An arginine next to the C-terminus of the target, a ketosteroid isomerase-like protein from Pontibacter, marked one edge of a site otherwise built largely from strands and loops. The binder was a 119-residue nanobody, numbered sequentially along its chain rather than by an antibody convention. None of the nanobodies described was made or assayed, and all structures and binding effects were computed.

Target sequence: MKLTLLLALLLCALQAANTRDEALEDLANAEHRFAATSVKKGFHQAFVEHLAGDGLVFAPSPTNGKKLHAEAPESKALLTWYPAYADISSSLDWGYTTGPYAFKAAPEDTATAGAGFYLSVWKKQPDGQWKVAIDMGNSFAPNLLKEEVYRPAPAPENKPAKGTTEGLLTQDVKPVQPYFEETLIYRHGAYPVKYKDVIIEPAANVRYSNLGHDLSPAADMAYTYGRYSQPTAKGTETGYYLKVWRVLGGEWRLVAHNLVPERK

Starting nanobody: QVKLQESGGGLVQPGGSLRLSCASSVPDITFNFMGWYRQAPGKQRELVAGIWEDGGTYYADSVKGRFTISRDDAKNTVFLQMNSLTTEDTAVYYCNAFVEQASLFENYWGQGTQVTVSS

The predicted pose of the binder on its target:
Amino acid sequence: MKLTLLLALLLCALQAANTRDEALEDLANAEHRFAATSVKKGFHQAFVEHLAGDGLVFAPSPTNGKKLHAEAPESKALLTWYPAYADISSSLDWGYTTGPYAFKAAPEDTATAGAGFYLSVWKKQPDGQWKVAIDMGNSFAPNLLKEEVYRPAPAPENKPAKGTTEGLLTQDVKPVQPYFEETLIYRHGAYPVKYKDVIIEPAANVRYSNLGHDLSPAADMAYTYGRYSQPTAKGTETGYYLKVWRVLGGEWRLVAHNLVPERK
Amino acid sequence: QVKLQESGGGLVQPGGSLRLSCASSVPDITFNFMGWYRQAPGKQRELVAGIWEDGGTYYADSVKGRFTISRDDAKNTVFLQMNSLTTEDTAVYYCNAFVEQASLFENYWGQGTQVTVSS
Repeated sequence: MKLTLLLALLLCALQAANTRDEALEDLANAEHRFAATSVKKGFHQAFVEHLAGDGLVFAPSPTNGKKLHAEAPESKALLTWYPAYADISSSLDWGYTTGPYAFKAAPEDTATAGAGFYLSVWKKQPDGQWKVAIDMGNSFAPNLLKEEVYRPAPAPENKPAKGTTEGLLTQDVKPVQPYFEETLIYRHGAYPVKYKDVIIEPAANVRYSNLGHDLSPAADMAYTYGRYSQPTAKGTETGYYLKVWRVLGGEWRLVAHNLVPERK
Repeated sequence: QVKLQESGGGLVQPGGSLRLSCASSVPDITFNFMGWYRQAPGKQRELVAGIWEDGGTYYADSVKGRFTISRDDAKNTVFLQMNSLTTEDTAVYYCNAFVEQASLFENYWGQGTQVTVSS
């Protein structure tokens, strides 16, 4: 009896890990299908098909992405990308992906006209399909592109605690952000870096004005977005942000911090 | 809507020079990339030279050392200085500009200017 119960507990633990790994793989495959649609049908159609109905993109302010792309003029430009990292909420119905992208003005071009790193939050829809809820790219010079090997997020050792909306929104606008060593920092003109590798504090004197947020059903993953301003030697820089959050050690922590300045 | 206008094309003898320019109709946009493409009769359009927002440049091997791309951000204009021209440089030259703002990717083309290198 004790040996049979131990074996049953081991089998349940293996099934739970396998179920999470399968759901995370399904999310990564949804990203690959989104990217494949861009190659086959053009990137406007890819965004139309793979954004949620209320999905947001930044142009430069948050706007309905399906509408934006459906109304866009036809383009022969080629936008390609792939995921470097993906993570999933404990309810297996929310996740985020991030990776390099490249833009060519025409598909046959040998040179890349634009490049950067994207950050996308995905929600599983009532019909079971993964759709993008919010997307923000951050550009840099194409010569900074490097190959990324895809890494799925490891399963958490313990069931994550639930975060609160009040706690999230309080943290979102604080001058000192709750970074940890694996927080991914996106800056315009630079390849993303983990916080542990940062030499200069990335968000010093940044002010955030929240425009929106959402929490996963398990309340262990969230995103916040809005406007920012930051003093610089050349004046105040303004733009938009997208942050992705996880509950780690009972607290909201930033897993991604993406700031994109408005172009002049 | 952004419109690109090329100028400076024409007829030139082999070994001669031309300077192309491309101006944007909207002066307040900073493009991430501006480039010159060309299309010779019966050939595919190719990127000849490009310049990024950070000042980085690209040149096709066939024009490297002879062509120089530059931009004037105050006038939102890109230039192509073409030296030591040969008949192989005969083509329609197109201006291209690209702007990216977070999730927005906008790619603009001019109508082209003819360059003819002939003795």

In the starting model, the binder's CDR3 lay along target V57 and F58 and reached that arginine, R263. Binder F105 sat among target F43, L79, Y101 and F103. Each round introduced mutations into the parent sequence, the best design up to that point.

## Round 1

The predicted interaction between the target and the N96D+S103F variant suffered greatly. Position 96 of CDR3 only grazed target A105 with either residue. Binder S103 had lain against target V57 and F58, forming a backbone-to-backbone hydrogen bond with F58. The phenylalanine lost these contacts and lay instead against target F47, Y118, D135 and G137. Its bulk may have displaced the loop, although the two mutations were not separated.

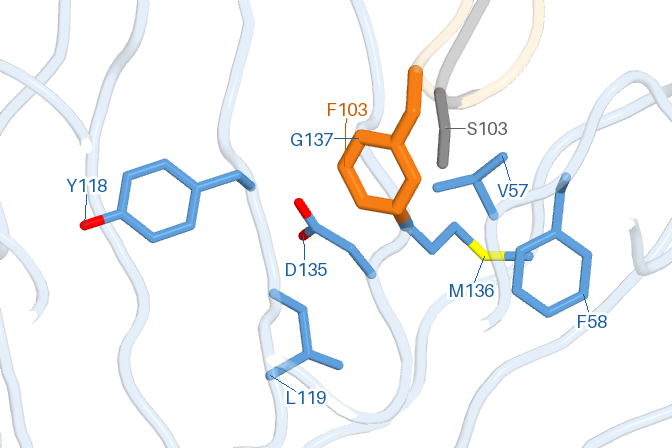
Binder mutation S103F near target V57, F58, Y118 and D135, with the old side chain in gray, the new one in orange and target residues in blue. These views use one predicted model apiece and draw its polar contacts as dashes; the text counts only contacts that most of the models share.

## Round 2

The F98S+N107K variant, set against the parent sequence, was predicted to be a much weaker binder. In CDR3, F98 had rested on target F103 and G114, while N107 had contacted target F103 and hydrogen-bonded to the backbone of A105. The variant could not be placed reliably on the target, so its contacts were unknown. Loss of the ring, the longer charged lysine, or both could have been responsible.

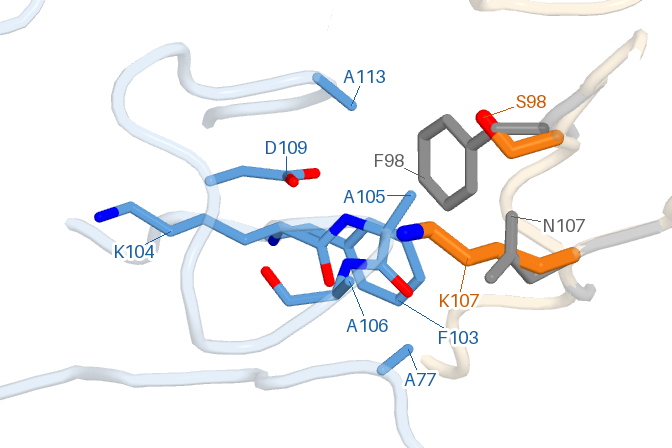
F98S+N107K laid onto the earlier design's pose, near target F103, A105 and A113.

## Round 3

Introduced into the binder, A102L+S103R gave a computed affinity that was compromised. Leucine extended the contact of CDR3 position 102 from target F58 to P60, M136 and V260. Arginine formed a salt bridge with target D135 but, like phenylalanine before it, gave up the backbone pairing with F58. The added contacts apparently did not make up for that loss.

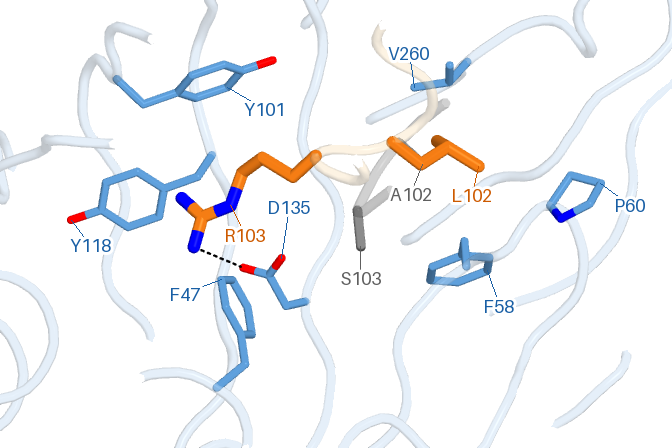
A102L+S103R with target F58, P60, Y118, D135 and V260.

## Round 4

The V99Y+L104I variant was modelled as binding more strongly than the parent sequence. In CDR3, V99 had simply rested against target R263, whereas tyrosine hydrogen-bonded to its backbone. I104 settled against target A59 and L68, which leucine had only brushed. Either change could have contributed, and this variant became the parent sequence.

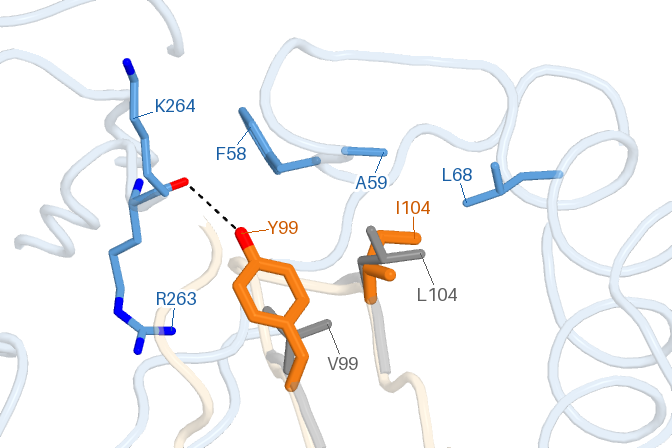
V99Y+L104I with target A59, L68, R263 and K264.

## Round 5

The F98D+N107V variant was expected to show weaker binding than the parent sequence. Aspartate kept contact with target F103 but no longer covered A113 and G114. Valine, which has no polar side-chain group, lost the hydrogen bond to the backbone of target A105 and the contact with A77. Both losses were plausible causes, and the mutations were dropped.

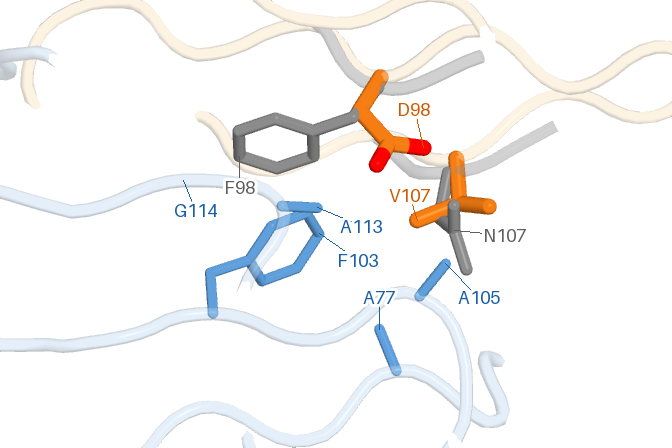
F98D+N107V with target A77, F103, A105, A113 and G114.

## Round 6

The modelled interaction between the target and the F33P variant suffered. The CDR1 phenylalanine had rested on target A113, which proline scarcely reached. Binder W52 gained contacts with target S139, F140 and A141 but lost its hydrogen bond to the A113 backbone. Hydrogen bonds from binder T30 to target R263 and binder Y37 to target D109 also disappeared, suggesting that F33 helped to seat the surrounding interface.

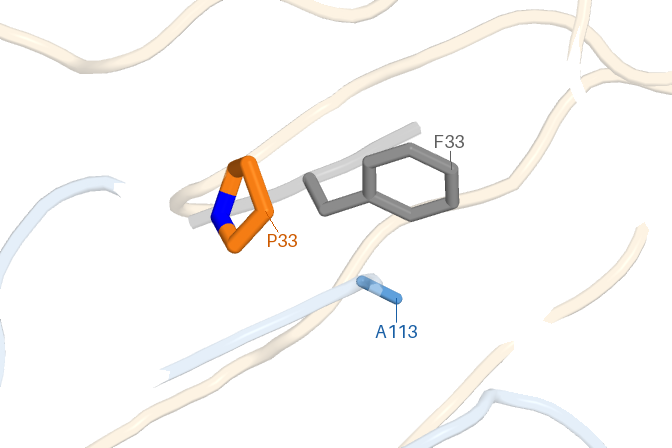
F33P beside target A113.

## Round 7

Set against the parent sequence, the S103D variant was a stronger binder in the predictions. Aspartate preserved the contacts with target V57 and F58, including the backbone pairing. It added contact with M136 and exchanged a hydrogen bond to the D135 backbone for one to the G137 backbone. These gains presumably outweighed both the nearby negative charge of target D135 and a lost hydrogen bond from binder Q101 to target P261. S103D was carried forward.

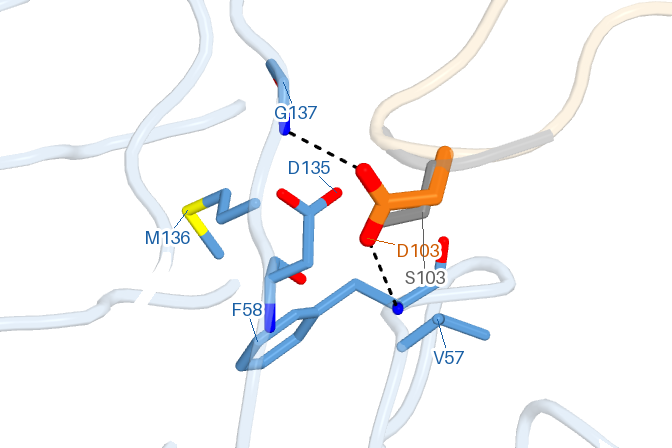
S103D with target V57, F58, D135, M136 and G137.

## Round 8

I29L+E53D gave a predicted affinity that was severely compromised. Position 29 in CDR1 remained in marginal contact with target K264, and position 53 in CDR2 kept its salt bridge to target R263. Binder D103 lost its packing against target F58 and gained contact with D135. These modest changes did not readily explain so large a decline.

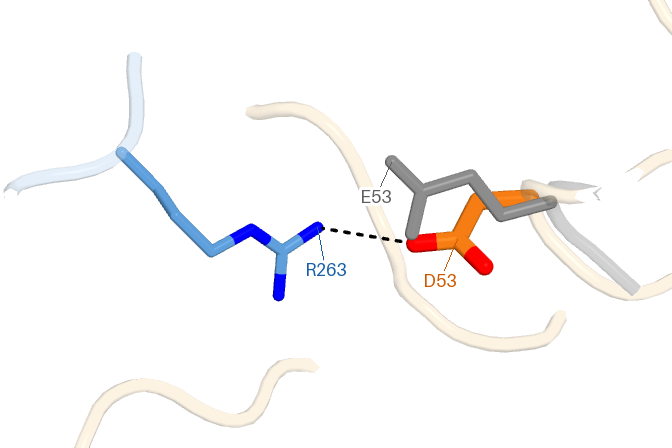
E53D beside target R263.

## Round 9

The Y99R+D103S variant was computed to bind about as strongly as the parent sequence. Arginine, like tyrosine, hydrogen-bonded to the backbone of target R263. Serine kept the pairing with target F58 but gave up M136 and G137. Since serine had been inferior to aspartate in round 7, arginine may have offset the reversion. The parent sequence was retained.

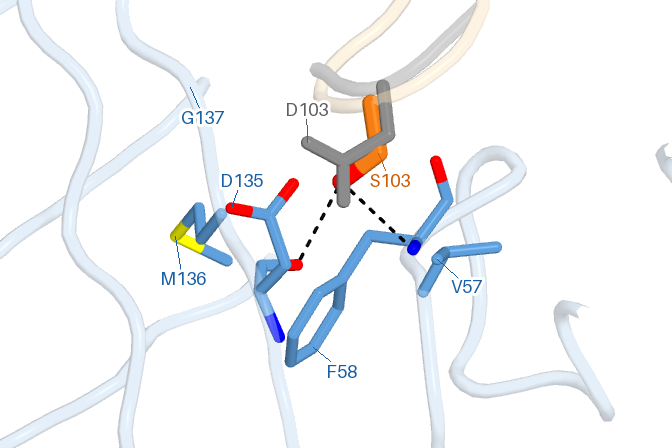
D103S with target V57, F58, D135, M136 and G137.

## Round 10

The Y99L+D103S variant was expected to show far weaker binding than the parent sequence. Serine behaved as in round 9, but leucine hardly reached target R263 and could not replace the tyrosine's hydrogen bond. Binder T30 lost a backbone bond with target K264, and binder W52 lost contacts with target A111 and T112. Only position 99 distinguished this variant from the previous one, pointing to a preference there for a long side chain able to donate a hydrogen bond.

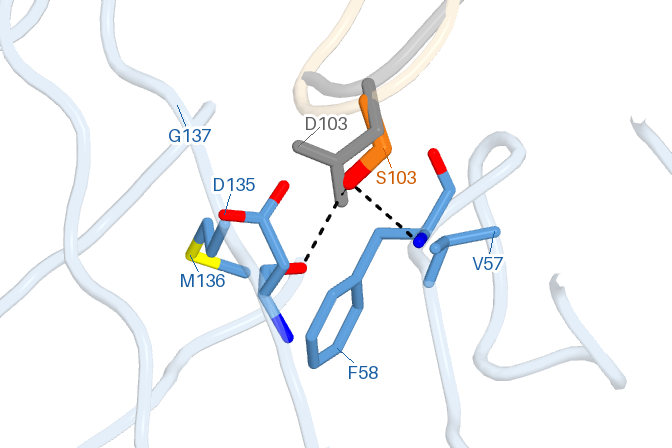
D103S near target F58, D135 and G137.

## Round 11

The predicted interaction between the target and the I29Q variant was essentially unaffected. Glutamine lay against target K264, which isoleucine had only skimmed. Extra contact with a terminal and probably mobile lysine seemed to be worth little, and I29 was kept.

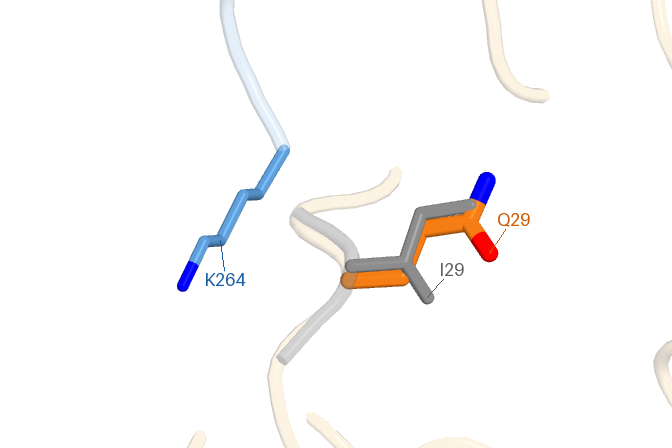
I29Q beside target K264.

## Round 12

The F98Y variant was modelled as a stronger binder than the parent sequence. Tyrosine covered the same target residues as phenylalanine, namely F103, A113 and G114. No new hydrogen bond appeared, so the contacts left the gain unexplained. Together with rounds 2 and 5, the result was consistent with this patch suiting an aromatic ring. F98Y joined the parent sequence.

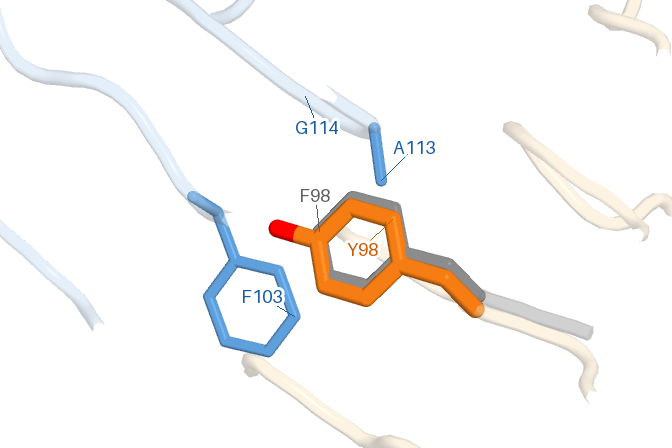
F98Y with target F103, A113 and G114.

## Round 13

Introduced into the binder, T30I+I104L improved the computed affinity. In CDR1, I30 kept the hydrogen bond from its backbone to target R263 and formed a backbone pairing with K264, as threonine had in some earlier models. Position 104 returned to its original leucine and still rested on target A59. Isoleucine at position 30 may have steadied the loop, but neither mutation was tested alone. Both were adopted.

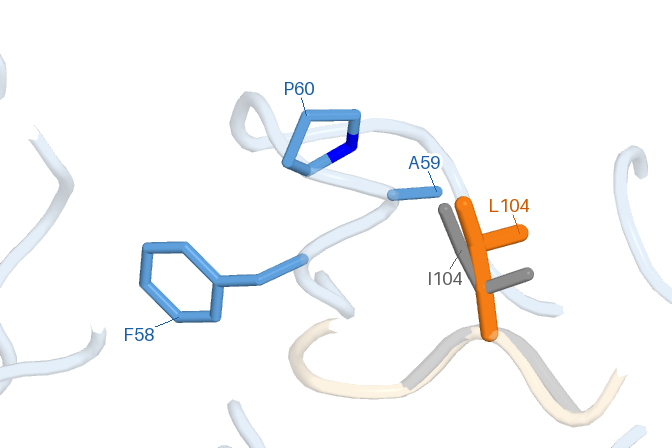
I104L with target F58, A59 and P60.

## Round 14

The W52L variant was predicted to bind less strongly than the parent sequence. The CDR2 tryptophan had lain against target A111, T112 and P142 and hydrogen-bonded to the backbone of T112 and A113. Leucine retained only the P142 contact, and binder E100 lost contact with target S139. The indole's breadth and its hydrogen-bond donor probably both mattered, and W52 was kept.

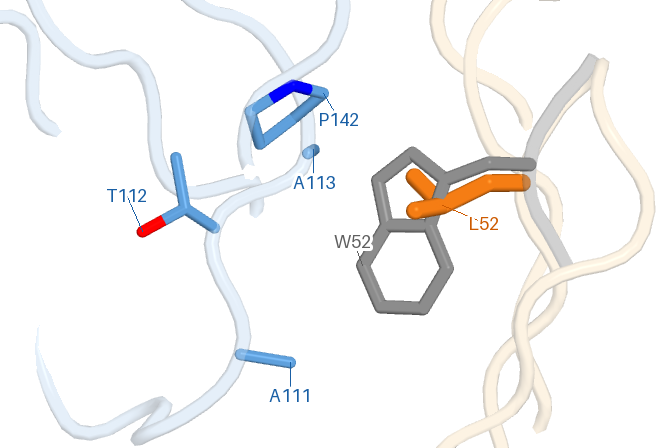
W52L with target A111, T112, A113 and P142.

## Final design and target preferences

The best design came from round 13 and differed from the start by T30I+F98Y+V99Y+S103D. It was predicted to bind far better than the starting nanobody, with a confidently modelled interface.

Final nanobody: QVKLQESGGGLVQPGGSLRLSCASSVPDIIFNFMGWYRQAPGKQRELVAGIWEDGGTYYADSVKGRFTISRDDAKNTVFLQMNSLTTEDTAVYYCNAYYEQADLFENYWGQGTQVTVSS

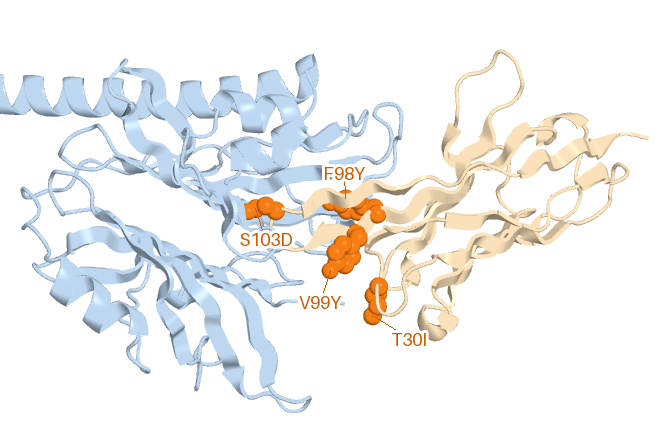
The final complex, with the target in pale blue, the binder in pale orange and side chains that differ from the start as orange spheres.

The predictions favored a compact polar residue at binder position 103, preferably aspartate, that preserved backbone pairing with target F58. At position 99 they favored tyrosine or arginine, each able to hydrogen-bond to the backbone of target R263. Aromatic side chains were preferred around target A113: tyrosine at binder position 98, phenylalanine at 33 and tryptophan at 52. Binder F105 occupied its largely aromatic pocket in both the starting and final models but was never varied.

The predictions disfavored proline at binder position 33, leucine at 52 or 99, and variants with bulky residues at 103, even one that paired with the charge of target D135. They also supported keeping binder N107 and E53 and avoiding small polar residues at 98, although those positions were changed in that way only alongside other mutations.